Q: The target is a ferredoxin from Pseudomonadota: MYVILTTKPDEFHTVMEDGVTSVESYDYIFYGRKRANFTIAQIDGAERITIVEDTPPNIVNKVPSKLFESFGTLEEARAELDTLTHYGSMDIELRLV

The starting binder is a nanobody: EVQLVESGGGLVQPGGSLRLSCAASGFKLSNSLSAWYRQAPGKGRELVAGINMFGATKYADSVKGRFTISRDNAKNTLYLQMNSLRPEDTAVYYCAAKPLYAYGGDVGRMYWGQGTLVTVSS

Predicted starting complex, target first:
Amino acid sequence: MYVILTTKPDEFHTVMEDGVTSVESYDYIFYGRKRANFTIAQIDGAERITIVEDTPPNIVNKVPSKLFESFGTLEEARAELDTLTHYGSMDIELRLV
Amino acid sequence: EVQLVESGGGLVQPGGSLRLSCAASGFKLSNSLSAWYRQAPGKGRELVAGINMFGATKYADSVKGRFTISRDNAKNTLYLQMNSLRPEDTAVYYCAAKPLYAYGGDVGRMYWGQGTLVTVSS
């Protein structure tokens, strides 16, 4: 099962702790600037995923892994990522990293 | 708690304008994929307009050029400006959002508001 984990610089980041395996990672480039990172990951026993807010008071949110929308195949996760990121004729790039 | 609350629906004459609002709480709209959907009586729910977390927009062909989706990040509010309204725009309009980060809620799940009725008739 695959999930999509998001980091948005200066807003929040997802911590890649034990029990989470990164499969593919993409930088989201919007009008020539990196605005986010999207990581397709597998959950290998982690009961919670840590998301840290990067603005004061820097809240740490431990989200139960079961609350993340999950995908049965990598292709399904890639299709969802495309849906999340590509709208209209805006200058957008997903750059594999 | 994730909530979406629509307002601004009502009765309007053909050719008129209306602005819908959707107040979001429990997550930032700037960290979500959000949209307006509509459902006319006896029909399925259809996408009207969407805006992603970075401001890219999408419109149904039937509303392109007449409707504008926008987001006020400071107020955490989604808008739909509807101009040149036609009787076929009559429907219940729903705010929807898919948060990429939500305090105390599902991540990647689509949340829906209760809907606001728009009636376009003479």

Where do they meet?

A: Numbering each chain sequentially, without an antibody scheme, the binder's CDR1 loop meets target Lys8, Glu11 and Phe12. CDR2 lies against target Tyr28, Phe30 and Tyr87, and CDR3 pairs with the backbone of target Leu67 and Glu69. All structures and shifts in binding here are predictions, not measurements. Each variant builds on the reference, the best design so far, and is judged against it.

Q: What verdict would you give N31Y/F54R?

A: Very unfavourable; predicted binding falls sharply. Binder Asn31 normally hydrogen-bonds to target Lys8, while binder Phe54 sits among aromatic rings and target Arg35, which might repel an arginine. The variant has no reliable placement.

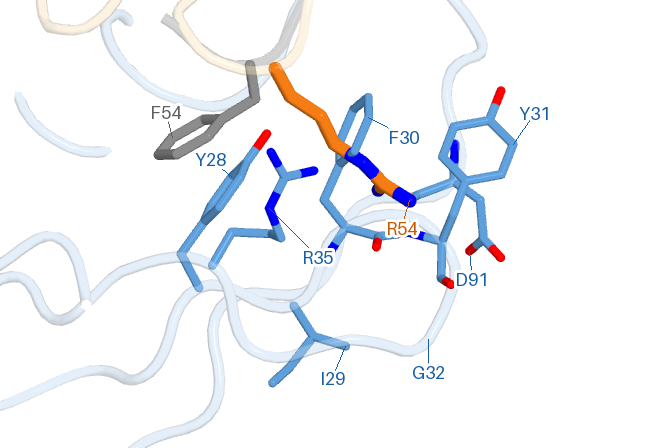
F54R overlaid on the reference pose, old side chain gray and new orange, with target Tyr28, Phe30 and Arg35 in blue. Each close-up shows one of several predicted models, with close polar atoms joined by dashes; the text counts only contacts that most of the models share.

Q: Is binding worse or better with K58Y/G104S?

A: Predicted to be far worse. In the reference, binder Lys58 rests against target Tyr87, and binder Gly104 grazes target Asn61. The new arrangement is too uncertain to explain the loss.

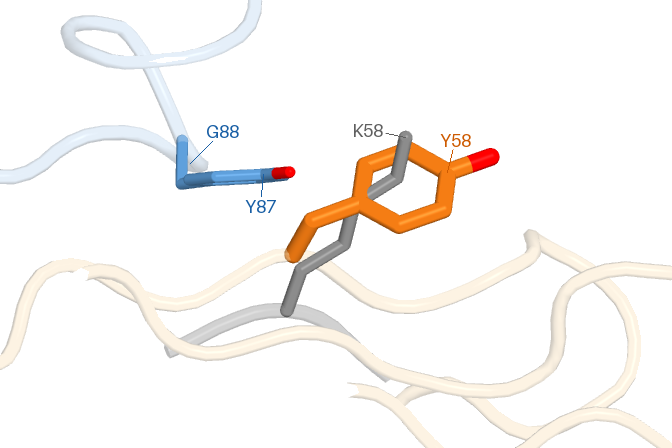
K58Y beside target Tyr87 and Gly88.

Q: Could G50W/N52W weaken the interaction?

A: Yes, a large loss is expected. Binder Asn52 hydrogen-bonds to the backbone of target Thr85 and, like binder Gly50, neighbours target Tyr87. Two tryptophans may overcrowd this spot, though their placement is unclear.

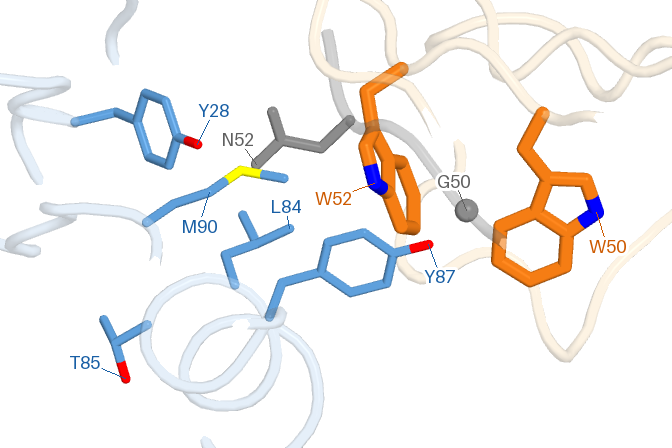
G50W/N52W near target Tyr28, Thr85 and Tyr87.

Q: Does N31Y/I51Y hurt binding?

A: Yes, badly, in a prediction that yields no dependable complex. Tyrosine may not fit where binder Asn31 meets target Lys8 and Phe12. Binder Ile51 hardly reaches the target, but could support its own loop.

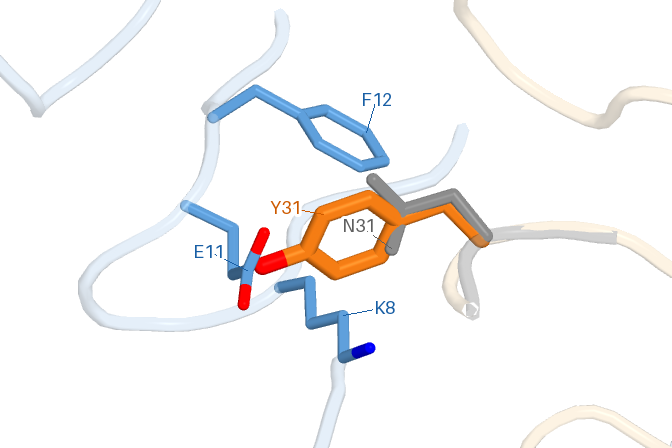
N31Y overlaid on the reference pose, with target Lys8, Glu11 and Phe12.

Q: Assume G50W/V107M is introduced. Is binding predicted to drop?

A: Yes, it is. Binder Val107 pairs with the target backbone and leans on target Phe68, while binder Gly50 may leave little room for tryptophan. Without a trustworthy structure, neither change can be singled out.

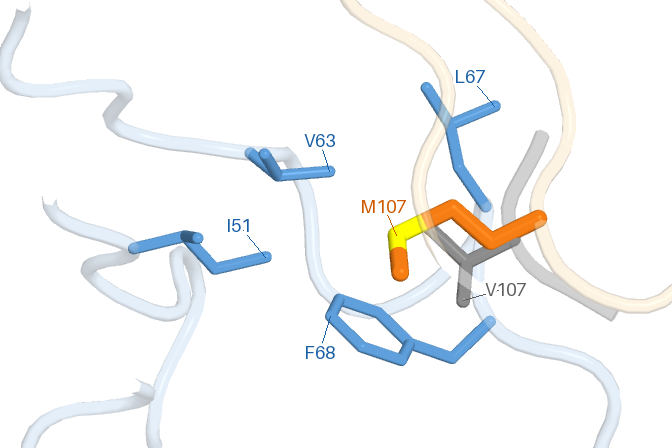
V107M near target Val63, Leu67 and Phe68.

Q: Does A56S/V107I bind more tightly or more loosely than the reference?

A: More tightly, by prediction, so both changes carry forward. Binder Ser56 still touches target Tyr87, and binder Ile107 keeps valine's contacts, perhaps filling the hydrophobic patch better. Elsewhere, binder Tyr101 gains a hydrogen bond to target Asn61, while binder Lys98 loses its salt bridge to target Glu69.

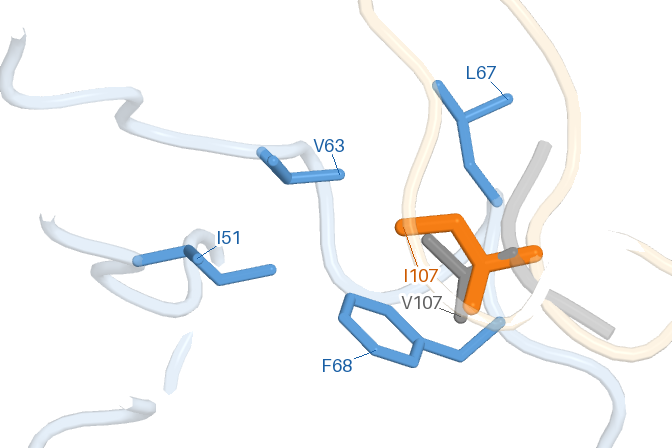
V107I with target Ile51, Val63, Leu67 and Phe68.

Q: What is your verdict on A102G/D106L?

A: Unfavourable; computed binding goes down. Binder Leu106 settles against target Leu67, which aspartate only brushes, but binder Leu100 loses target Thr6. Binder position 102 makes no lasting contact either way; glycine there may loosen the loop.

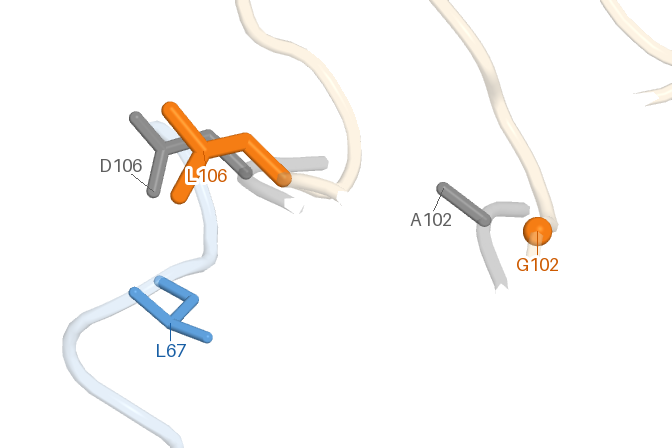
A102G/D106L with target Leu67.

Q: Is binding worse or better with S56G/L100I?

A: Worse, as modelled. Binder Ile100 retains target Thr6 and Leu84, but binder Gly56 only skims target Tyr87, where serine makes firm contact. Losing that side chain may contribute.

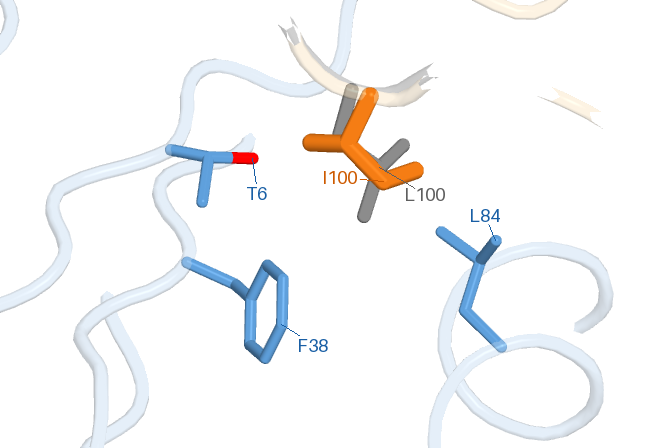
L100I among target Thr6, Phe38 and Leu84.

Q: Could G50R/G108A weaken the interaction?

A: Yes, severe weakening is predicted. Binder Gly50 and Gly108 lightly touch target Tyr87 and Glu69, respectively. No convincing complex emerges; these spots may need glycine's small size or backbone freedom.

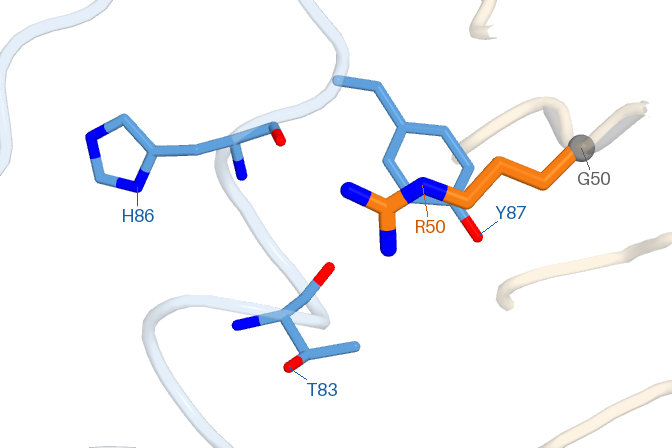
G50R overlaid on the reference pose, with target Thr83, His86 and Tyr87.

Q: Does F54Y/I107S hurt binding?

A: Yes, it is expected to hurt greatly. The geometry is uncertain, but both changes bring hydroxyls to nonpolar contacts: binder Phe54 against target Tyr28 and Ala36, and binder Ile107 against target Phe68.

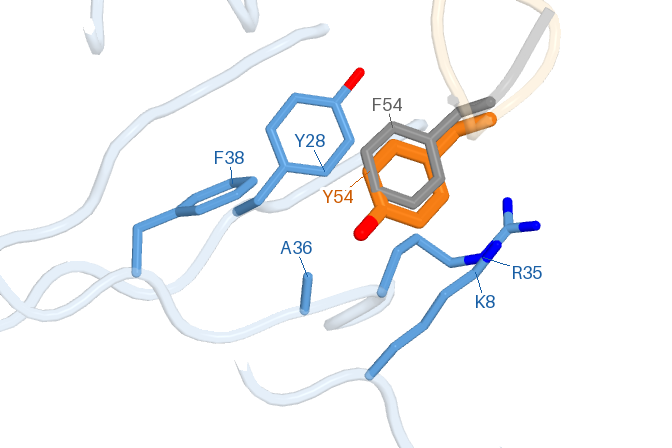
F54Y near target Tyr28, Arg35 and Ala36.

Q: With D106R/R109S, is binding predicted to drop?

A: No, it is predicted to rise greatly, making this the reference. Binder Ser109 hydrogen-bonds to target Glu69, replacing arginine's bonds to the backbone of target Lys66 and Phe68. Binder Arg106, like aspartate, only grazes target Leu67. The new bond may help, but the two effects are not separated.

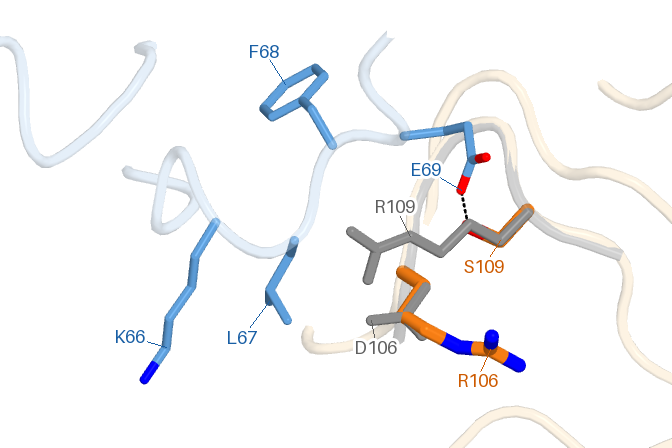
D106R/R109S along target Lys66, Leu67, Phe68 and Glu69.

Q: Does S30Q/S56M bind more tightly or more loosely?

A: More tightly in the model, and both changes are kept. Binder Gln30 retains a backbone hydrogen bond to target Lys8 and adds a bond to target Glu11. Binder Met56 reaches target Phe30 and Met90 as well as Tyr87, a patch that plausibly suits a long, flexible, nonpolar side chain.

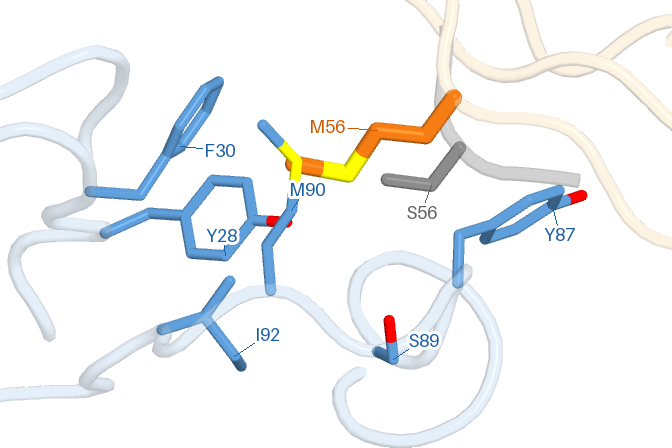
S56M among target Phe30, Tyr87 and Met90.

Q: What verdict does R106Y/I107V get?

A: Strongly unfavourable; predicted binding plunges. Binder Tyr106 finds no stable partner, binder Val107 loses the backbone pairing, and binder Ser109 loses its bond to target Glu69. Valine supports that pairing in the starting design, so tyrosine or the combination may displace the loop.

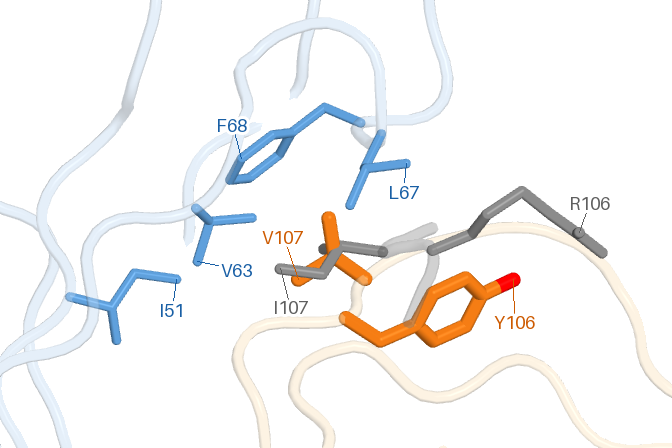
R106Y/I107V near target Val63, Leu67 and Phe68.

Q: Is M56A/I107V worse or better?

A: Worse, by prediction. Binder Val107 keeps the backbone pairing here, while binder Ala56 holds target Phe30 but loses Tyr87 and Met90. Both side chains shrink, probably burying less hydrophobic surface.

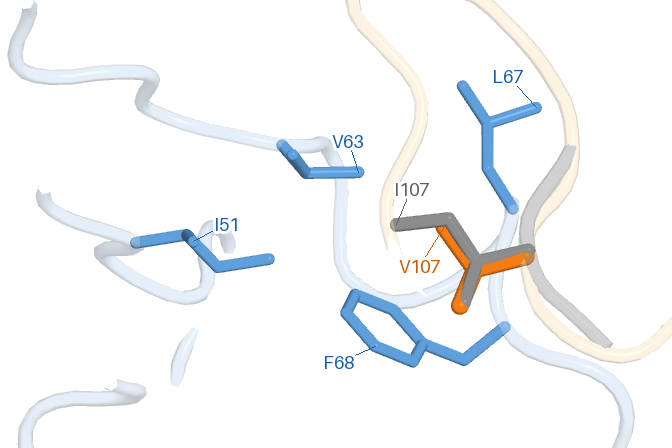
I107V with target Ile51, Val63, Leu67 and Phe68.

Q: Could N52V/Y101L weaken the interaction?

A: Yes, the computed loss is large. Binder Tyr101 lies against target Phe12 and Ile51 and hydrogen-bonds to target Glu53 and Asn61, which leucine's side chain cannot do. Replacing binder Asn52 beside target Tyr87 may also matter; the variant cannot be placed reliably.

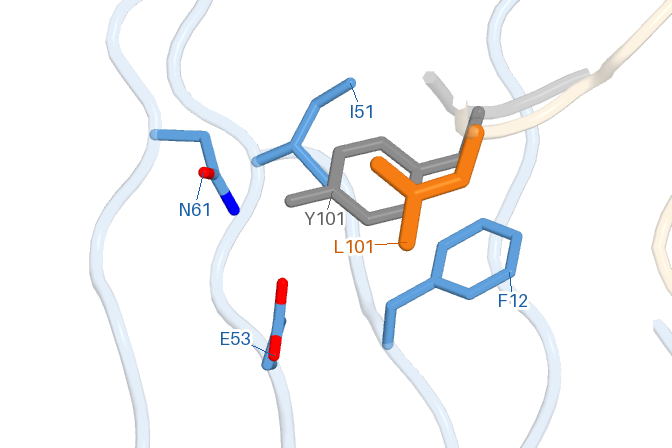
Y101L among target Phe12, Ile51, Glu53 and Asn61.

Q: Does M56A/S109R hurt binding?

A: Yes, modelled binding suffers. Binder Ala56 keeps only target Tyr87, again suggesting that alanine cannot span the patch. Binder Arg109 scarcely meets target Glu69, forfeiting serine's hydrogen bond despite its complementary charge.

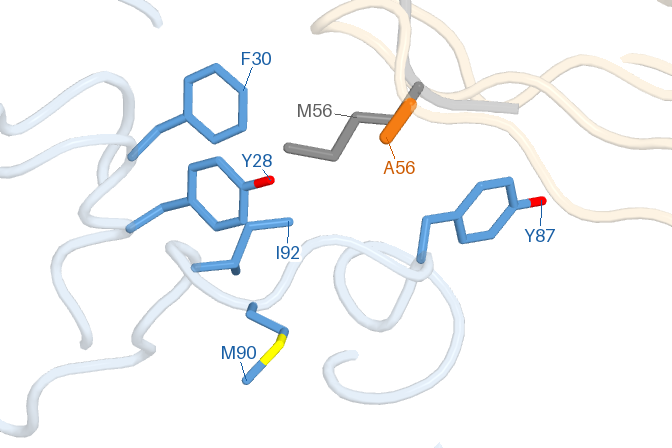
M56A near target Phe30, Tyr87 and Met90.

Q: Assume F54L/I107R is introduced. Is binding predicted to drop?

A: Yes, steeply. With no credible complex to inspect, the possible causes are losing binder Phe54's ring beside target Tyr28 and Phe30, and putting a charge into the hydrophobic site of binder Ile107.

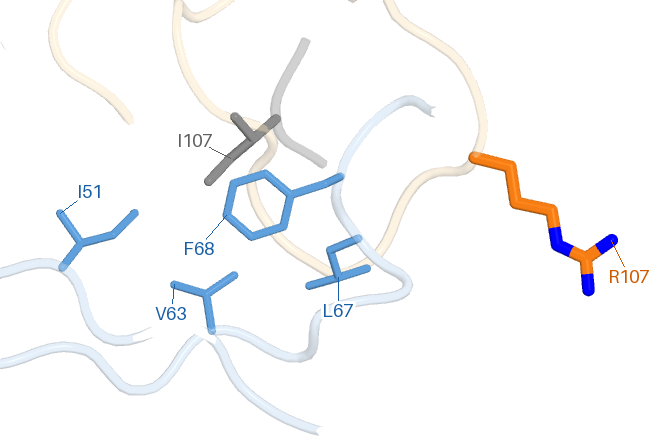
I107R overlaid on the reference pose, with target Val63, Leu67 and Phe68.

Q: Does I107P/S109R bind more tightly or more loosely?

A: Far more loosely, as computed. Binder Pro107 contacts target Val63 and Phe68, but has no amide hydrogen and loses the backbone bond to target Leu67. Binder Arg109 also gives up serine's bond to target Glu69.

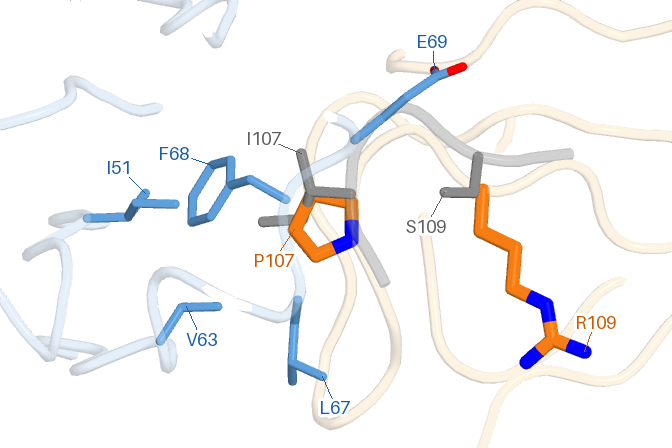
I107P/S109R with target Val63, Leu67, Phe68 and Glu69.

Q: Which design is best overall?

A: The one carrying S30Q/A56M/D106R/V107I/R109S, with a confidently modelled interface and far better predicted binding than the start: EVQLVESGGGLVQPGGSLRLSCAASGFKLQNSLSAWYRQAPGKGRELVAGINMFGMTKYADSVKGRFTISRDNAKNTLYLQMNSLRPEDTAVYYCAAKPLYAYGGRIGSMYWGQGTLVTVSS

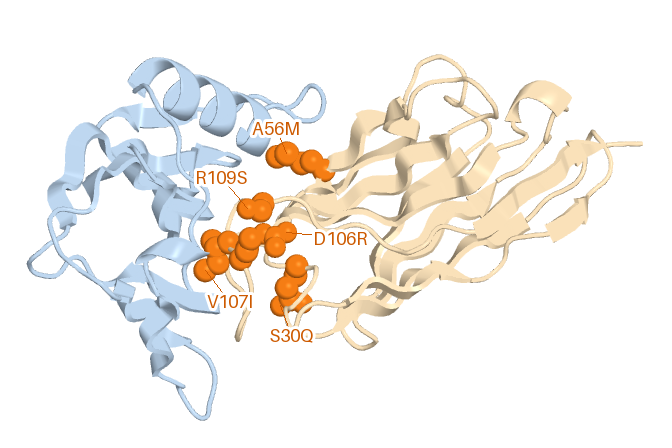
The whole final complex, target pale blue and binder pale orange, with side chains that differ from the start as orange spheres.

Q: What does this target want from a binder?

A: The predictions favour hydrophobic contacts edged with hydrogen bonds, though paired changes make each position's role an inference. In CDR3, they favour binder Ile107 against target Phe68 with its backbone pairing intact, a small polar Ser109 for target Glu69, and Tyr101 for both its ring and its hydroxyl. Binder Leu100 covers target Thr6 and Leu84, and binder Lys98 forms a salt bridge with target Glu80. Contacts do not explain the role of binder Arg106.

In CDR2, they favour an aromatic Phe54 and a long, nonpolar Met56 against the target's aromatic patch. In CDR1, they favour the amides Gln30 and Asn31 facing target Lys8 and Glu11.

They argue against bulk at binder position 50, shortening Met56, returning to arginine at 109, and placing a polar, charged or proline residue at 107.